# Varying a nanobody against a VRR-NUC domain-containing protein

The target is a VRR-NUC domain-containing protein from Bacillota: MSERKQVSRTSGKRSQAKGRAGELELCRLLQGYGYPVQPGEAVSYGSTPDLTGLDGVHIERKRGERQALYEWIEQAQRDSGKFKDGLPAIFWRKNRAPWLVCMTLENRIELYQRKKAEEIGKERSE

The starting nanobody, numbered sequentially along its chain: DVQLVESGGGLVQPGGSLRLSCAASESNFSLQLMAWYRQGPGEQRELVAVITSRGTTVYADSVKGRFTISRDNAKNMVYLLMSNLRPEDTAVYYCNRDRNAPWGQGTQVTVSS

Computed backbone of the complex, before any changes:
């Protein structure tokens, strides 16, 4: 078999390091916008989200050059329900491309309504 | 306009409870953010509570812990459960989707001994 398969096994470590580098890239970008996003904590049992701290949003970071938006959304919905950490959103980029965000329409509207509700709540005596 | 109908008000003693109802006839009710407002004598209408179409709630500070907004999208209803009522809660209560939509007649809540 070709060196590609041997490189693939060795690049398992590189793929994990590239995956962690991608998580840290997104984390730092969101922090730059002023959000208190952090990498998920390591735990002895169970699992944690990849990133936390984007209020009301479950971050599902995806890798790769091909999109699988509906499959990703279905998984993100399951993980969001498991972690109860917010509305599922896919954060994805290709190499040398901007970050894209994908949500169901219903969830995106909920974010708009939550923002409006908070604004209304702060206006007090309007 | 009769698209929103408030009910459930009345006279109640301090410390008592009431449940207000808001009936909506519009087919898109389940998609809309809904809110309860109130207007006391000589005062401007003020927000009490907000609920998103998915059920996220926000409350005015003066009612947190005492009032609960909820909705039943199948029945096109919004509710306000008011507990531990105080004289300062006396007002006409209105439901609405936003401040620019037509207001109903409201329902009077009077908290008095």
């Amino acid at each position: 078999m070709s060196e590609r398969k041997q490189v693939s096994r060795t690049s398992g470590k590189r793929s994990q390091a590239k995956g962690r580098a991608g998580e840290l890239e997104l984390c730092r970008l969101l922090q730059g916008y002023g959000y208190p996003v952090q990498p998920g904590e390591a735990v002895s049992y169970g699992s944690t989200p990849d990133l936390t701290g984007l209020d009301g949003v479950h971050i599902e970071r995806k890798r790769g050059e091909r999109q699988a938006l509906y499959e990703w959304i279905e998984q993100a919905q399951r993980d969001s329900g498991k972690f109860k950490d917010g509305l599922p959103a896919i954060f994805w980029r290709k190499n040398r491309a901007p970050w894209l965000v994908c949500m169901t329409l219903e969830n995106r509207i909920e974010l708009y309504q939550r923002k409006k509700a908070e604004e209304i709540g702060k206006e007090r005596s309007e | 306009d009769v698209q929103l109908v408030e009910s459930g008000g009345g006279l109640v003693q301090p410390g008592g409870s009431l449940r207000l109802s808001c009936a909506a006839s519009e087919s898109n009710f389940s998609l809309q953010l809904m809110a309860w407002y109130r207007q006391g004598p000589g005062e401007q209408r003020e927000l009490v509570a907000v609920i998103t179409s998915r059920g996220t709630t926000v409350y005015a500070d003066s009612v947190k812990g005492r009032f609960t907004i909820s909705r039943d999208n199948a029945k096109n209803m919004v509710y306000l459960l008011m507990s531990n009522l105080r004289p300062e809660d006396t007002a006409v209560y209105y439901c609405n989707r936003d401040r620019n939509a037509p207001w109903g007649q409201g329902t009077q809540v009077t908290v008095s001994s």

Every structure here is predicted, and every effect on binding is a computed judgment of the modelled interface, not a measurement.

## V50I and R54L

In the binder's CDR2, V50 rests against target A117 and I120, while R54 lies along target E110 and hydrogen-bonds to N107. What follows from making them isoleucine and leucine?

The variant ranks higher and becomes the incumbent. I50 keeps valine's partners, and L54 gives up the N107 bond to lie against E106 and E110. Binder T52 loses contact with R114, and binder V58 eases away from A117. Leucine may suit the carbon stems of the glutamates, but this pairing cannot assign credit.

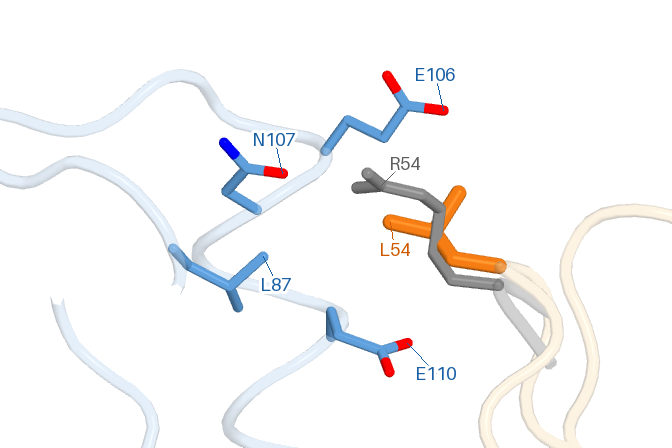
R54L near target L87, E106, N107 and E110, with the old side chain gray, the new one orange and target residues blue. Dashes in these pictures mark polar contacts in a single prediction; a bond that most other predictions lack is treated as absent in the text.

## L33W and T56R

Binder L33, in CDR1, nestles against target Q113, K116 and A117, and binder T56, in CDR2, hydrogen-bonds to target E110 and R114. How do tryptophan and arginine fare there?

They come out far behind in the prediction, with no reliable binding pose. Tryptophan may be too bulky, or arginine may be repelled by R114.

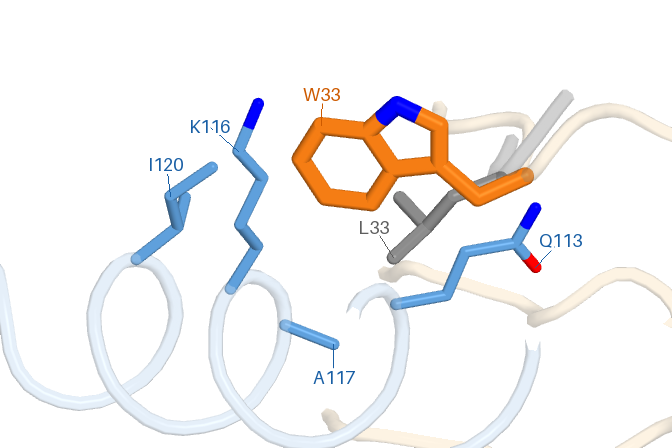
L33W beside target Q113, K116, A117 and I120.

## T52A

The binder's CDR2 residue T52 hydrogen-bonds to target E110 and touches Q113. What happens when it shrinks to alanine?

The variant ranks far lower, and the nanobody cannot be placed with confidence. Alanine lacks threonine's hydroxyl and some of its bulk, and both could matter.

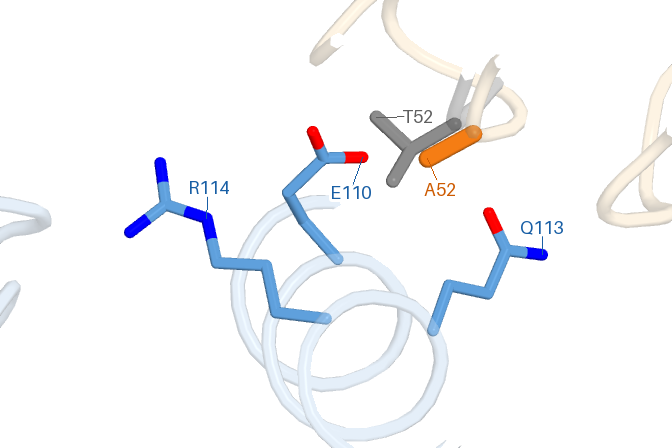
T52A beside target E110, Q113 and R114.

## L33R and V58A

Binder L33 meets target Q113, K116 and A117, whereas V58 in CDR2 only grazes A117. What is the effect of arginine at 33 with alanine at 58?

This pair ranks far below the incumbent and yields no trustworthy pose. A positive charge near K116 is a plausible cause, though V58A may contribute.

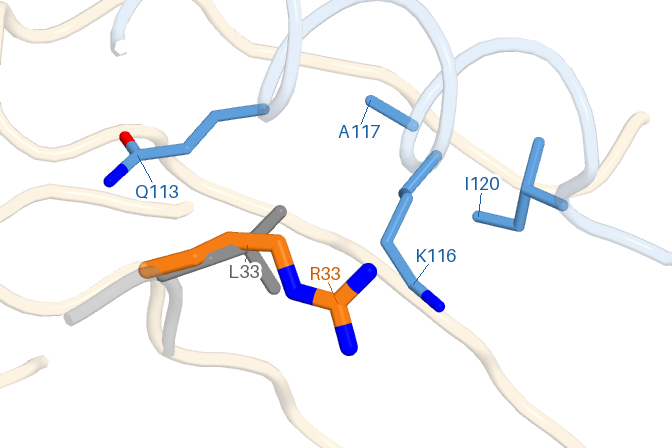
L33R beside target Q113, K116, A117 and I120.

## L54R

Binder L54 lies against target E106 and E110. With I50 kept, how does the original arginine compare?

Arginine comes out behind in the prediction, although it touches both glutamates and restores the N107 hydrogen bond. This isolates leucine as the preferred residue. Perhaps the bond does not repay the cost of immobilizing and partly burying a flexible, charged side chain.

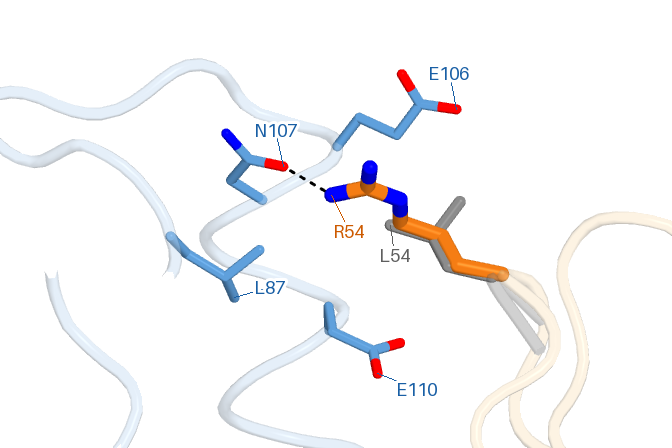
L54R beside target L87, E106, N107 and E110.

## L33F

The binder's L33 contacts target Q113, K116 and A117. Where does phenylalanine leave the design?

It ranks lower. The ring keeps Q113 and K116 and reaches I120, but loses A117. Since both residues are hydrophobic, leucine's advantage probably lies in its shape.

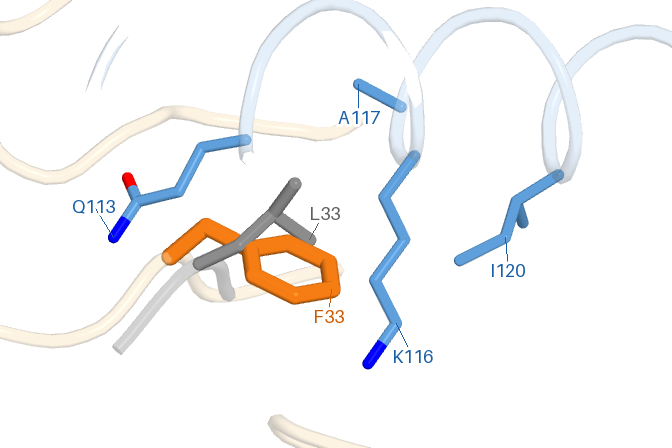
L33F beside target Q113, K116, A117 and I120.

## T56I

Binder T56 forms hydrogen bonds with target E110 and R114. What does a replacement by isoleucine do?

The variant falls far behind in the prediction, and no dependable pose emerges. Isoleucine is branched like threonine but has no hydroxyl, so it likely leaves these charged neighbors without a polar partner.

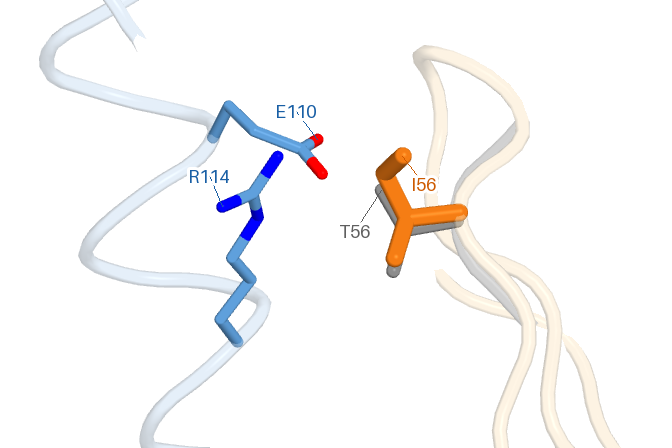
T56I beside target E110 and R114.

## S53M

In the binder's CDR2, S53 hydrogen-bonds to target Q113 through both backbone and side chain. How does methionine compare?

Methionine ranks higher, and this variant is the new incumbent. The backbone bond survives, while the longer side chain spreads over E106, I109 and Q113. Binder T52 regains R114, and the backbone of L54 now bonds to E110. The added coverage seems to outweigh serine's lost bond.

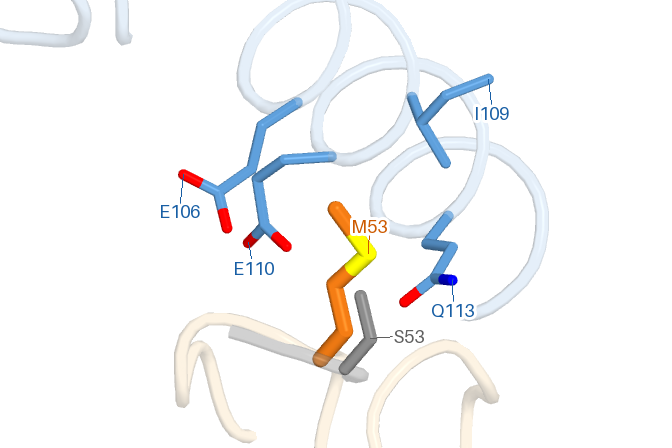
S53M beside target E106, I109, E110 and Q113.

## M53R

Binder M53 covers target E106, I109 and Q113. What changes with arginine in its place?

The two rank about level, so M53 stays. R53 keeps the backbone bond to Q113 and forms a salt bridge with E106, but its side chain leaves I109 and Q113. The charge pair apparently offsets the lost packing.

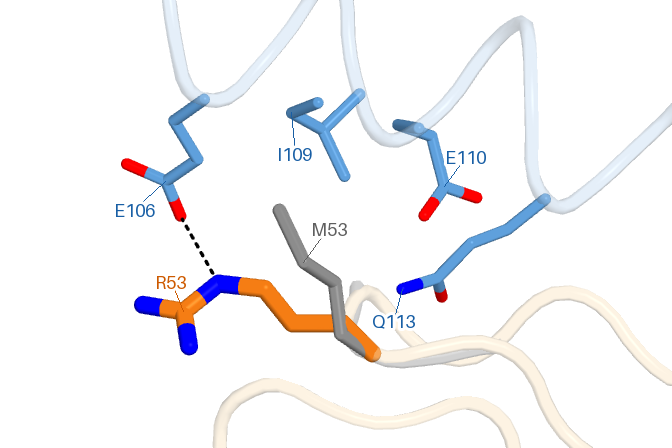
M53R beside target E106, I109, E110 and Q113.

## I50Y

The binder's I50 sits against target A117 and I120. How does tyrosine do on this patch?

It ranks below the incumbent. Y50 touches the same residues, so the contacts do not explain the drop. A large, polar-tipped ring may simply fit this nonpolar spot less well.

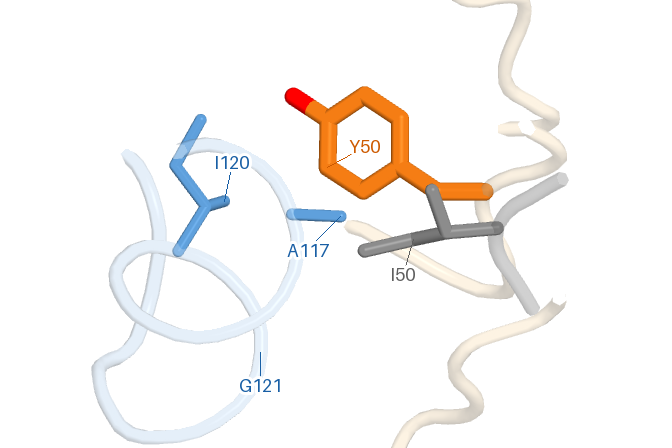
I50Y beside target A117, I120 and G121.

## Q32K and M53S

Binder Q32, in CDR1, only brushes target Q113, while binder M53 lies across E106, I109 and Q113. What comes of lysine at 32 with serine back at 53?

The variant comes out behind in the prediction. K32 remains peripheral. S53 recovers its side-chain bond to Q113 but loses methionine's packing, and the bond from L54's backbone to E110 disappears. The earlier S53M comparison points to serine as the likely cause, leaving Q32K's effect unknown.

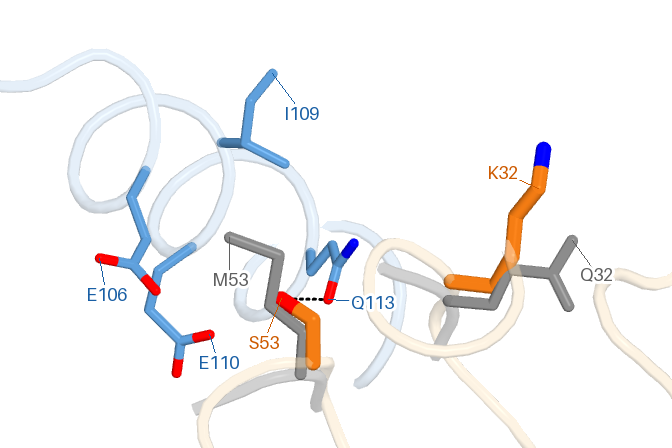
M53S and Q32K with target E106, I109, E110 and Q113.

## T52I and L54E

Binder T52 hydrogen-bonds to target E110 and touches Q113 and R114. Binder L54 rests on E106 and E110, with a backbone bond to the latter. What do isoleucine and glutamate do in their places?

Together they rank far lower, leaving the pose uncertain. Isoleucine removes the hydroxyl, and glutamate brings a negative charge to an acidic patch. Either could be responsible.

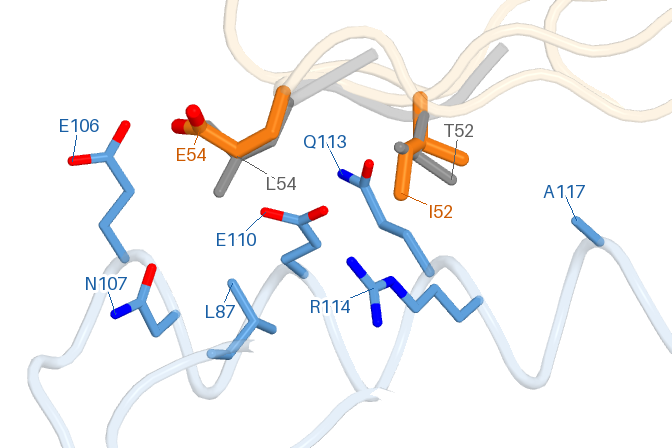
T52I and L54E with target L87, E106, N107, E110, Q113, R114 and A117.

## T52V

The binder's T52 bonds to target E110 and fits against Q113 and R114. Valine is nearly the same shape, with a methyl for the hydroxyl. How does it rank?

Valine ranks lower. It keeps Q113 and R114 but loses E110 altogether, and binder M53 no longer lies against Q113. With size held nearly constant, the result suggests that the hydroxyl itself matters.

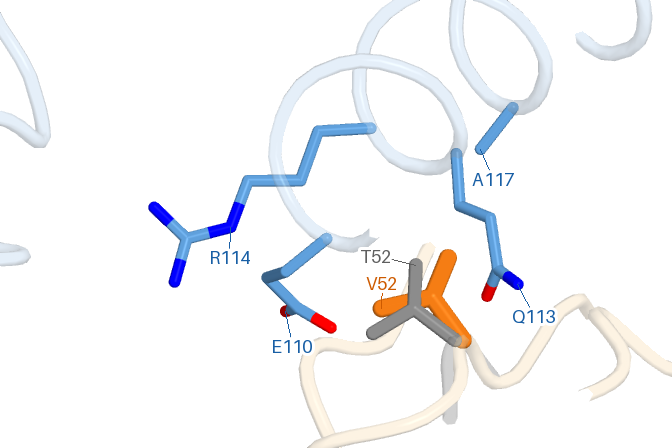
T52V beside target E110, Q113, R114 and A117.

## T52L and D98E

Binder T52 contacts target E110, Q113 and R114, while D98 in the binder's CDR3 forms a salt bridge with target K116. What is the result of leucine at 52 and glutamate at 98?

The incumbent stays ahead in the prediction. E98 preserves the salt bridge, and L52 touches threonine's partners without bonding to E110. Binder M53 and T56 lose packing against Q113 and R114, respectively. The missing hydroxyl is the likelier cause, though D98E is not tested alone.

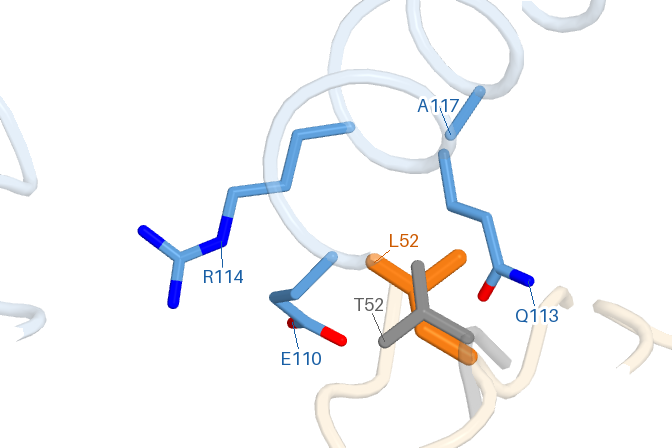
T52L beside target E110, Q113, R114 and A117.

## M53I

Binder M53 spans target E106, I109 and Q113. How does the shorter, branched isoleucine compare?

The ranking hardly moves, and M53 is retained. I53 gives up E106 but keeps I109, Q113 and the backbone bond. This position seems to accept varied side chains that are large enough to reach E106 or I109.

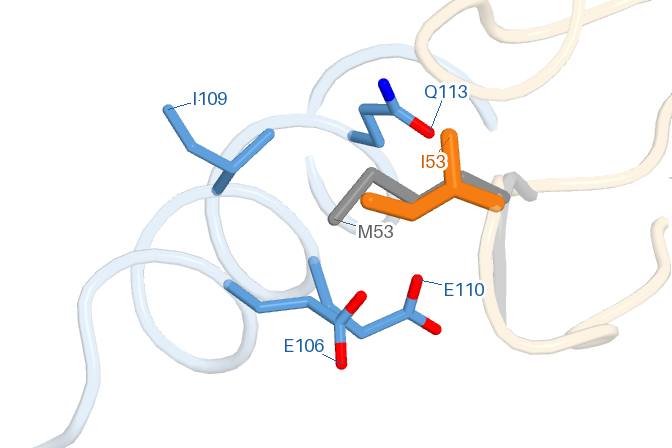
M53I beside target E106, I109, E110 and Q113.

## T52A alongside M53

With methionine next door, binder T52 holds its bond to target E110 and also touches Q113 and R114. What does alanine do in this setting?

It again ranks far lower, although this time there is a pose to inspect. A52 scarcely reaches E110 or Q113. The backbones of binder M53, G55 and T56 gain bonds to E110, while T56 loses its bond to R114. The new bonds apparently cannot replace threonine's hydroxyl and bulk.

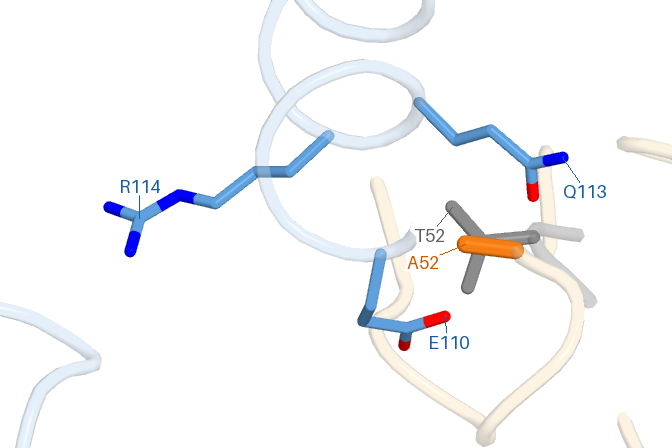
T52A beside target E110, Q113 and R114.

## L31I and T52F

Binder L31, in CDR1, bonds to target Q113 through its backbone, and binder T52 bonds to E110 while touching Q113 and R114. How does the design respond to isoleucine at 31 and phenylalanine at 52?

It lands far behind in the prediction, without a credible pose. Isoleucine could in principle keep a backbone bond, so suspicion falls on the large ring replacing threonine's hydroxyl. The replacements are not separated, however.

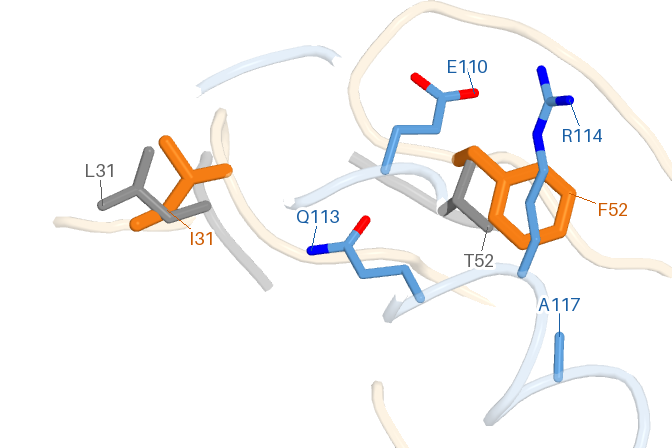
T52F and L31I with target E110, Q113, R114 and A117.

## T56Y

Binder T56 hydrogen-bonds to target E110 and R114 and also leans on R114. What does tyrosine make of this site?

Tyrosine comes out ahead in the prediction and joins the incumbent. Y56 gives up threonine's bonds, lies against R114 and E118, and hydrogen-bonds to E118. Binder M53 also gains contact with E110. Unlike isoleucine, tyrosine offers a polar tip as well as a broad face, which probably suits these long, charged side chains.

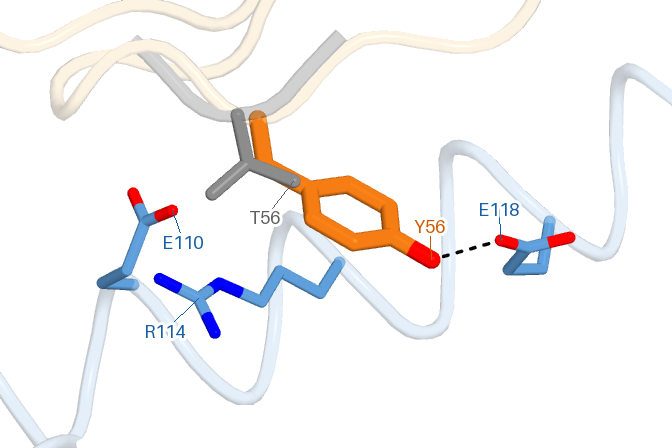
T56Y beside target E110, R114 and E118.

## What the target wants from a binder

The best design carries V50I, S53M, R54L and T56Y. It ranks far above the start, and its predicted interface is moderately confident.

Its sequence is: DVQLVESGGGLVQPGGSLRLSCAASESNFSLQLMAWYRQGPGEQRELVAIITMLGYTVYADSVKGRFTISRDNAKNMVYLLMSNLRPEDTAVYYCNRDRNAPWGQGTQVTVSS

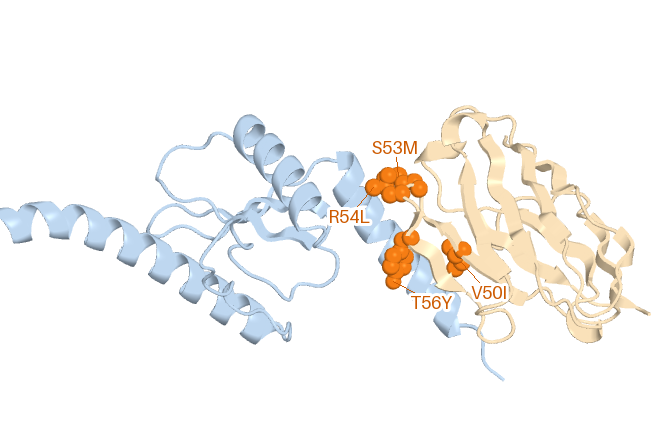
The whole final complex, with the target pale blue, the binder pale orange and side chains that differ from the start as orange spheres.

The predictions favor a binder that lays CDR2 along the target's helical surface from E106 to I120. Binder position 52 is best kept as threonine, whose hydroxyl meets E110. Position 56 favors tyrosine, with threonine second, suggesting a need for a hydroxyl among the target's charges. At 53, methionine, isoleucine and arginine do about equally well, and at 54 leucine is preferred to arginine.

Around target A117 and I120, the predictions favor aliphatic side chains, with leucine at binder 33 and isoleucine at 50. Binder L31's backbone bond to Q113, framework L47 against I120, and V58 against A117 and E118 round out the modelled interface, though none is tested alone.

The predictions disfavor removing the hydroxyl at 52 or 56, returning to serine at 53, and placing aromatic rings at 33 or 50. Arginine at 33 or 56 and glutamate at 54 are also suspect, but each appears only alongside another replacement.